# Substitutions in a nanobody against Thiomonas CbpM

The target was the chaperone modulatory protein CbpM from Thiomonas, possibly a single domain of it. Its modelled site comprised a helical face of hydrophobic and charged residues, the loop after it, and a short helical turn followed by a tryptophan.

Target sequence: MNAPSNANAAPLVGVVLEEQIDITVDQVCALCRVERTQIVHLVEEGVIDPMQPASAVAQWRFSGEALARARRAVRLQRELELNPAAAALVLDLLDEIAALREALRR

Starting nanobody (VHH): QVQLQESGGGLVQPGGSLRLSCAASGFTSGFSVFSWVRQAPGEGREWVSSIFWSTGKAYYADSVKGRFTIARDNVKNTLYLLMDSLKSDDTAVYYCAREEPGGSDVPSSWGQGTQVTVSS

Structure prediction before any mutation:
Amino acid sequence: MNAPSNANAAPLVGVVLEEQIDITVDQVCALCRVERTQIVHLVEEGVIDPMQPASAVAQWRFSGEALARARRAVRLQRELELNPAAAALVLDLLDEIAALREALRR
Amino acid sequence: QVQLQESGGGLVQPGGSLRLSCAASGFTSGFSVFSWVRQAPGEGREWVSSIFWSTGKAYYADSVKGRFTIARDNVKNTLYLLMDSLKSDDTAVYYCAREEPGGSDVPSSWGQGTQVTVSS
């Protein structure tokens, strides 16, 4: 039985996206509105990693967390005209800022 | 056109080591993902490892992590698979493959394969 006591436990969007979802390269491309080569560039530079790599790029699968990170990277590239390596650096710095802010809230 | 030729296979005892080579020619600038794939007798092909030629970023199948290392040499245009702690389950024909980014569901070029046999 779904316990009524969990009525205050609404799923957070970020948490739901981090659960194991098998997202294909084509789905990432459609959701980010980019070509496959752009997603391969993000993997090459370490912005995202496939969950289950395979010899064929089309067989790569990504998590919801990787999709969210890909969306952020694509936005940075479009808005700031960053190449993939620069976008990776900016995202790493943003992660560090978020971690420091979280540490300060404790 | 891309040509791939594997070499370095052979007979080795369990726990032994081998280095496979894949001479690559005819590929041009742009992204290239190179892979090692193996096929044991009576089995389908099994992905082993991949590497981005430009950055050297590499991935491994769980069955070979910690035992195999993929590498490339930009000067010699050669892909390597360094295999340590070999087991009988590693017995297979090993192929190298190159994939064009944004292309089809299969690697665009394959070598002819090199036999690795692990037996006492």

All structures and binding effects described here were predicted by computation, and none was measured at the bench. Residues are numbered sequentially along each chain, not by an antibody scheme.

At the start, the binder's CDR1 and CDR2 met the target helix around V40 and E44. CDR2 and framework W47 followed the target loop from D49 to S55, while CDR3 reached target R36, V40 and A56 to A58.

## 1. G102Q/S104H

The CDR3 mutant G102Q/S104H left predicted binding about the same. Binder position 102 only grazed target R36 and T37 before and after, and position 104 went from brushing target R36 and A58 to brushing A56 and A58. Neither larger polar side chain found a firm partner, and the starting design remained the running best.

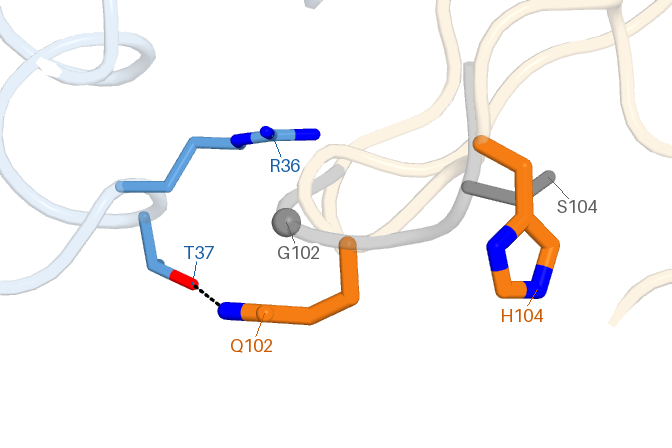
G102Q/S104H near target R36 and T37, with old side chains in gray, new ones in orange and target residues in blue. In every panel, a dashed line is a polar contact in that particular model; the text follows the consensus of the predictions, so the two can differ.

## 2. D105G

D105G, also in CDR3, was expected to leave affinity essentially unchanged. The aspartate had rested against target A58, whereas glycine made only glancing contact with target R36 and A56 to A58. The side chain apparently contributed little, and the substitution was not kept.

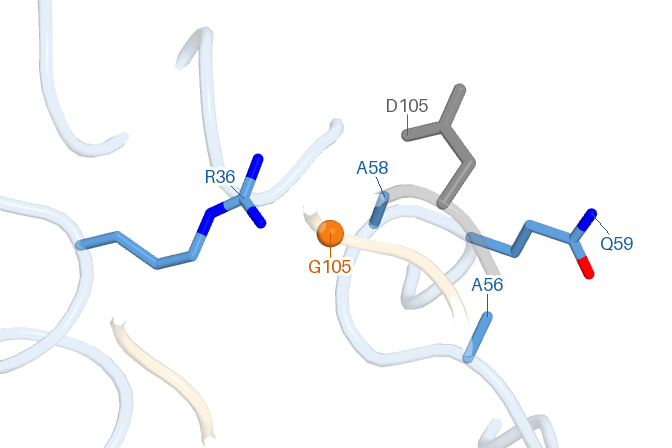
D105G with target R36, A56, A58 and Q59.

## 3. S50G

With S50G in CDR2, computed binding went down sharply. The serine had only skimmed target A54 and S55, so its contacts did not explain why the mutant could not be placed reliably. Glycine may have loosened the strand leading into CDR2. Serine was retained.

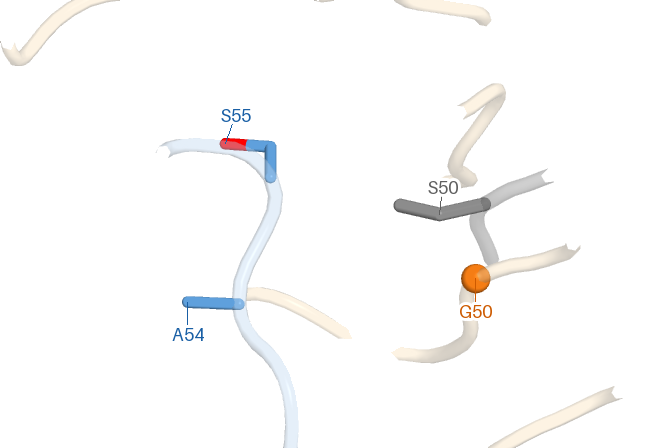
S50G beside target A54 and S55.

## 4. V33L

The CDR1 mutant V33L was expected to be a stronger binder. Valine had made no consistent contact, while leucine packed against target W60. Its extra carbon probably gave it the reach to cover part of the indole ring, a good partner for an aliphatic side chain. This mutant became the running best.

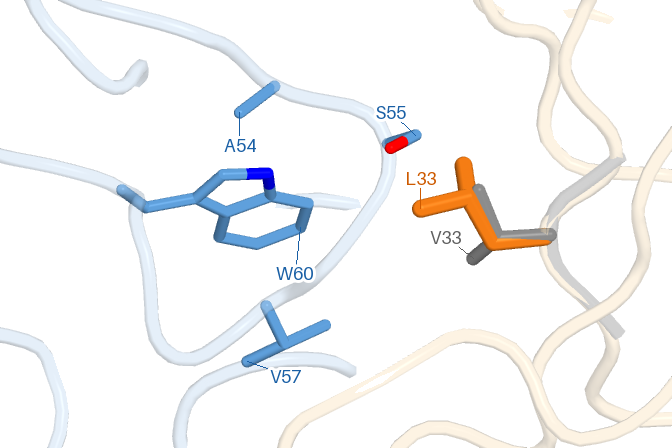
V33L with target A54, S55, V57 and W60.

## 5. K57R

K57R in CDR2 made no appreciable difference to predicted binding. Arginine, like lysine, lay against target G46 and formed a salt bridge with target D49, and binder Y59 gained packing on that same aspartate. Either positive side chain seemed adequate here, and the running best kept lysine.

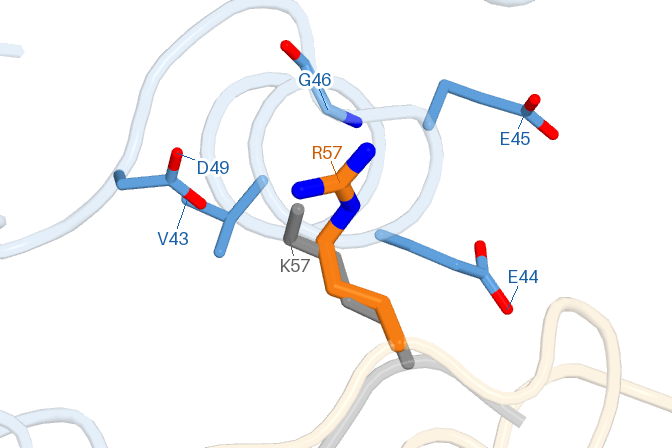
K57R with target V43, E44, E45, G46 and D49.

## 6. L33S

Predicted binding was far weaker with L33S in CDR1. Leucine had covered target W60, and the serine mutant had no dependable binding mode. A small hydroxyl side chain is a poor match for an aromatic surface, so the order of leucine, valine and serine suggested that both hydrophobicity and reach mattered. Leucine stayed.

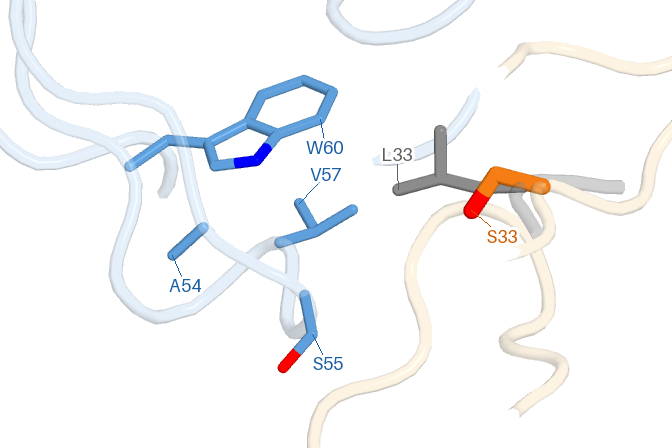
L33S laid onto the earlier design's pose, with target A54, S55, V57 and W60.

## 7. Y59V

Y59V in CDR2 was expected to reduce affinity greatly. Tyrosine had packed against target V43, P50 and P53 and hydrogen-bonded to target D49. With valine, the placement of the binder became uncertain. A short branched side chain presumably could neither span the prolines nor replace the hydroxyl, and the mutant was dropped.

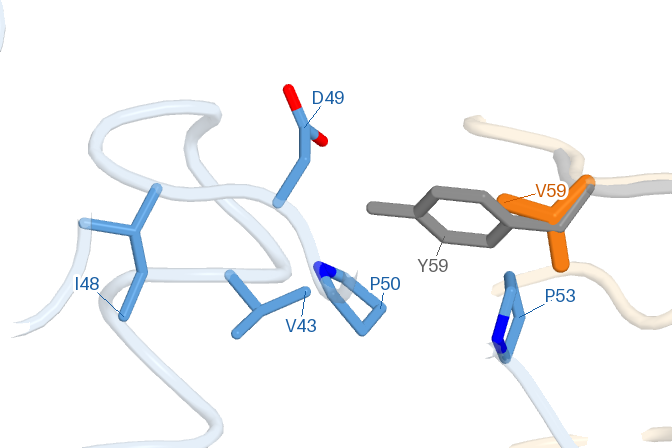
Y59V superimposed on the earlier design's pose, with target V43, D49, P50 and P53.

## 8. Y59N

The Y59N mutant was expected to be a much weaker binder. No convincing complex emerged once tyrosine's contacts with target V43, D49, P50 and P53 were removed. Asparagine can donate a hydrogen bond but is short and has no ring. Together with valine, it suggested that this CDR2 position needed tyrosine's length and flat surface, so tyrosine was kept.

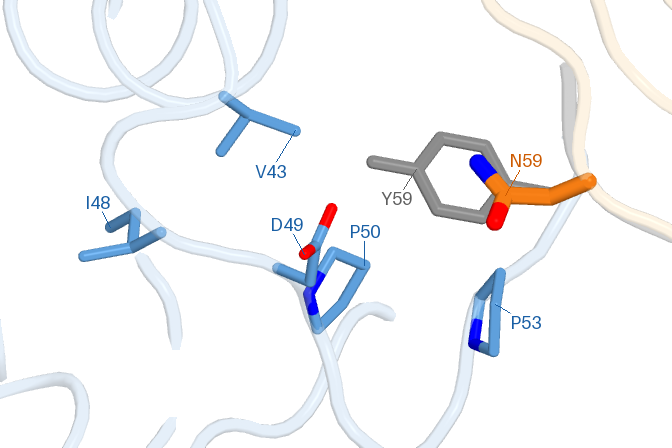
Y59N laid onto the earlier design's pose, with target V43, D49, P50 and P53.

## 9. F52R

Computed binding fell steeply with F52R in CDR2. Phenylalanine had sat among target V40, V43, E44 and W60, and the arginine mutant gave no trustworthy pose. Although target E44 offered an opposite charge, burying a guanidinium group in this largely nonpolar patch was probably too costly. The running best was unchanged.

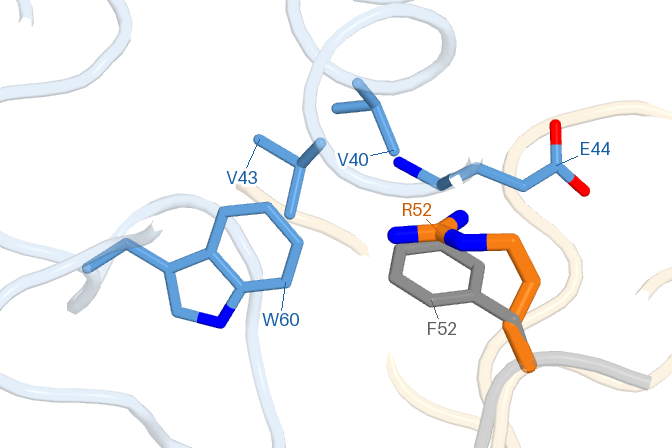
F52R overlaid on the earlier design's pose, with target V40, V43, E44 and W60.

## 10. T55I

T55I in CDR2 made predicted binding much weaker. Threonine had leaned on target E44 and hydrogen-bonded to its backbone, whereas the mutant could not be positioned with confidence. Isoleucine is also branched but is bulkier and lacks the hydroxyl, so lost polarity or crowding may have been responsible. Threonine remained.

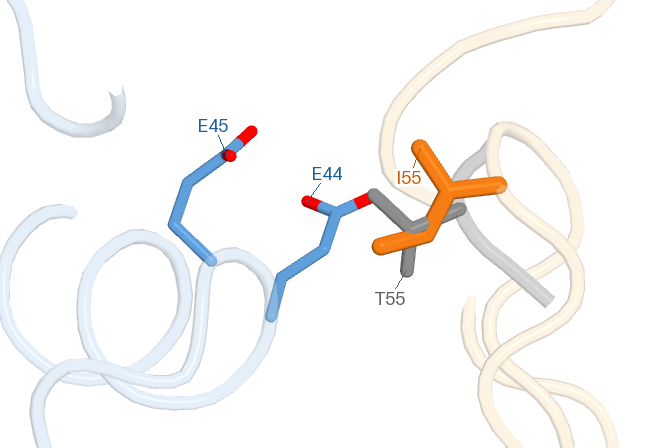
T55I next to target E44 and E45.

## 11. D105W

With D105W in CDR3, computed binding stayed about level. In the running best, aspartate formed a salt bridge with target R36 and touched target A58. Tryptophan instead spread over target R36, T37, V40 and V57, with main-chain hydrogen bonds to target V57 and A58. Binder Y59 and V106 also gained packing on target D49 and A56, respectively. The added contacts may merely have offset the lost charge pair, though glycine's similar result suggested an undemanding position. The substitution was not carried forward.

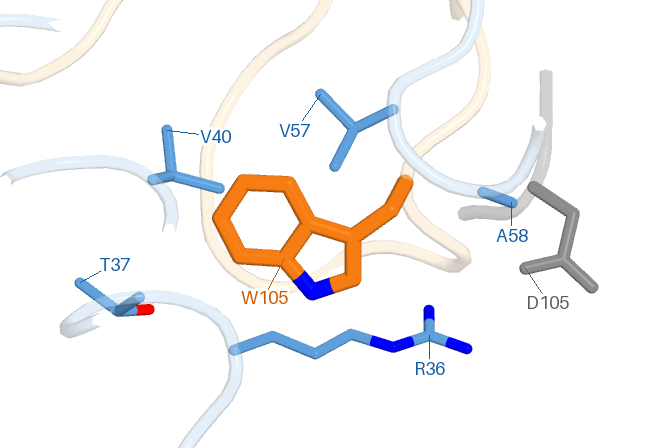
D105W, with the old binder laid onto the new pose, beside target R36, T37, V40, V57 and A58.

## 12. F52Y

F52Y in CDR2 was expected to reduce affinity severely. Phenylalanine had nestled against target V40, V43, E44 and W60, and adding just a hydroxyl left no reliable model of the complex. The patch probably had no room for that group, or no hydrogen-bond partner for it once buried. Phenylalanine was retained.

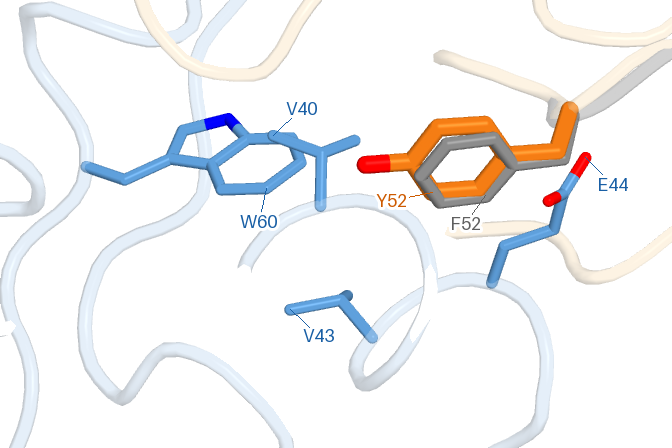
F52Y superimposed on the earlier design's pose, with target V40, V43, E44 and W60.

## 13. P101I

Computed binding went up with P101I in CDR3. Proline had packed only on target V40, while isoleucine also reached target T37 and V57. Elsewhere, binder K57 and Y59 gained packing on target E44 and D49, respectively, and binder T55 lost its hydrogen bond to the target E44 backbone. Wider coverage of this methyl-rich surface plausibly explained the gain. The mutant, now V33L/P101I, became the running best.

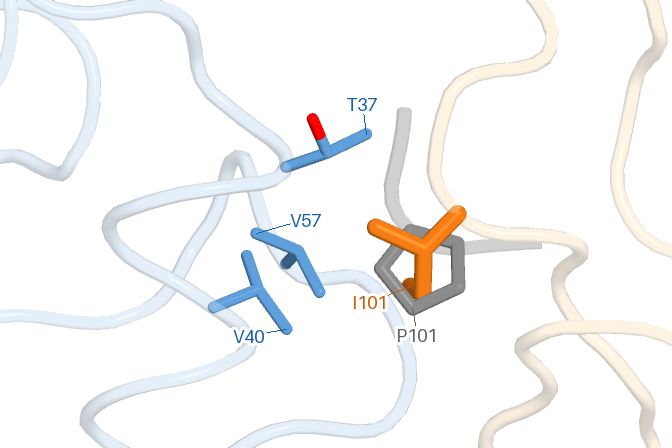
P101I with target T37, V40 and V57.

## 14. G102D

Predicted binding was weaker with G102D in CDR3. Glycine had brushed target T37, and aspartate held no steady contact. Binder T55 regained its hydrogen bond to the target E44 backbone, while binder K57 lost its packing on that residue. Since glutamine had been tolerated here in an earlier double mutant, an unpaired negative charge seemed a likelier cause than size. Glycine stayed.

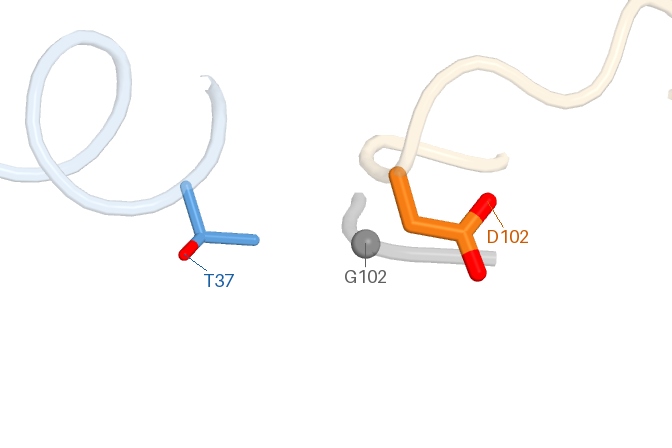
G102D near target T37.

## 15. F52N/E99S

The F52N/E99S mutant was expected to be a far weaker binder. In CDR2, F52 had packed against target V40, V43, E44 and W60. In CDR3, E99 had lain on target A56 and V57 and hydrogen-bonded to the latter's backbone. No credible pose remained. The damage could not be assigned to either substitution, although the other mutants at binder position 52 made the missing phenyl ring a plausible contributor. Neither was kept.

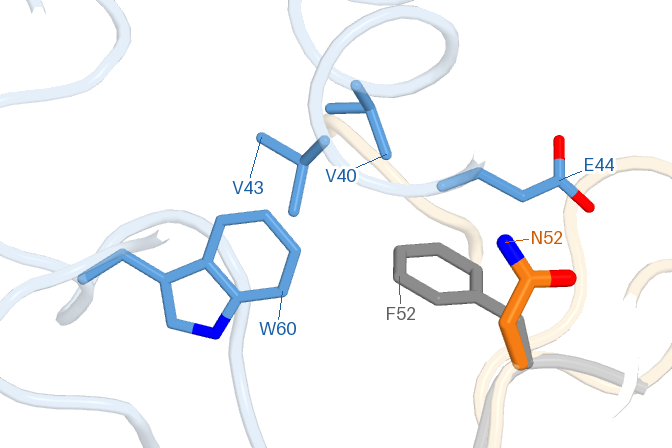
F52N laid onto the earlier design's pose, with target V40, V43, E44 and W60.

## 16. K57R/G103P

K57R/G103P was expected to enhance affinity. In CDR2, arginine preserved lysine's packing on target G46 and salt bridge with target D49, but no longer packed on target E44. In CDR3, proline lightly touched target R36 and T37, where glycine had held no stable contact. Binder F31 gained packing on target T37, binder T55 recovered its hydrogen bond to the target E44 backbone, and the backbone of binder G102 bonded to target R36.

Proline may have stiffened CDR3 in a useful shape. However, it was never tried alone, and K57R had been neutral only on an earlier background, so the credit belonged to the pair. Both were carried forward.

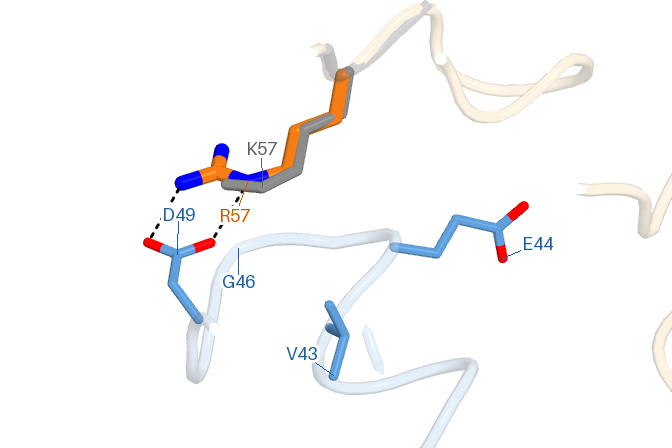
K57R with target V43, E44, G46 and D49.

## The final design and what the target favors

The best design overall was V33L/K57R/P101I/G103P. Its predicted binding was far stronger than that of the starting nanobody, and its interface was modelled with confidence.

Final sequence: QVQLQESGGGLVQPGGSLRLSCAASGFTSGFSLFSWVRQAPGEGREWVSSIFWSTGRAYYADSVKGRFTIARDNVKNTLYLLMDSLKSDDTAVYYCAREEIGPSDVPSSWGQGTQVTVSS

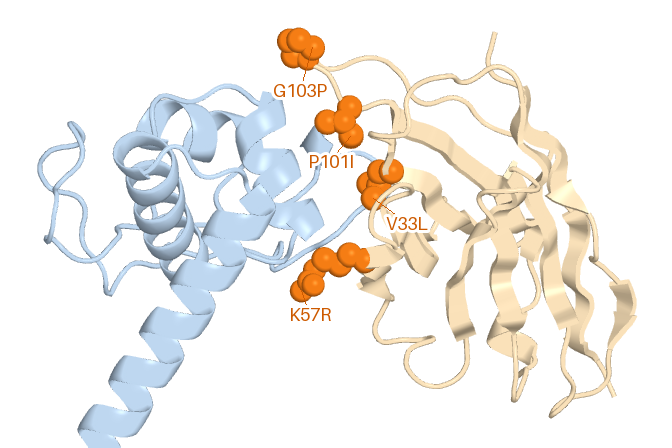
The whole final complex, with the target in pale blue, the binder in pale orange and side chains that differ from the start as orange spheres.

The predictions favored a hydrophobic center, with binder F52 against target V40, V43, E44 and W60. It was flanked by aliphatic side chains with enough reach: binder L33 on target W60 and binder I101 on target V40. Along the target loop, they favored tyrosine at binder position 59, covering target P50 and P53 and bonding to target D49, which also paired with lysine or arginine at binder position 57. A small hydroxyl-bearing side chain was preferred at binder position 55, beside target E44.

Binder F31, S35, W47, S54 and E99 also made contacts, but none was varied alone. In the final CDR3, E99 and D105 formed salt bridges with target R36, and the backbone of binder G102, next to the new proline, hydrogen-bonded to it. Binder position 105 was nevertheless tolerant, and extra contacts there brought no predicted gain.

On the binder, the predictions argued against polar or charged groups at position 52, even a tyrosine hydroxyl, and against short side chains at 59. They also disfavored serine at 33, glycine at 50, isoleucine at 55 and aspartate at 102.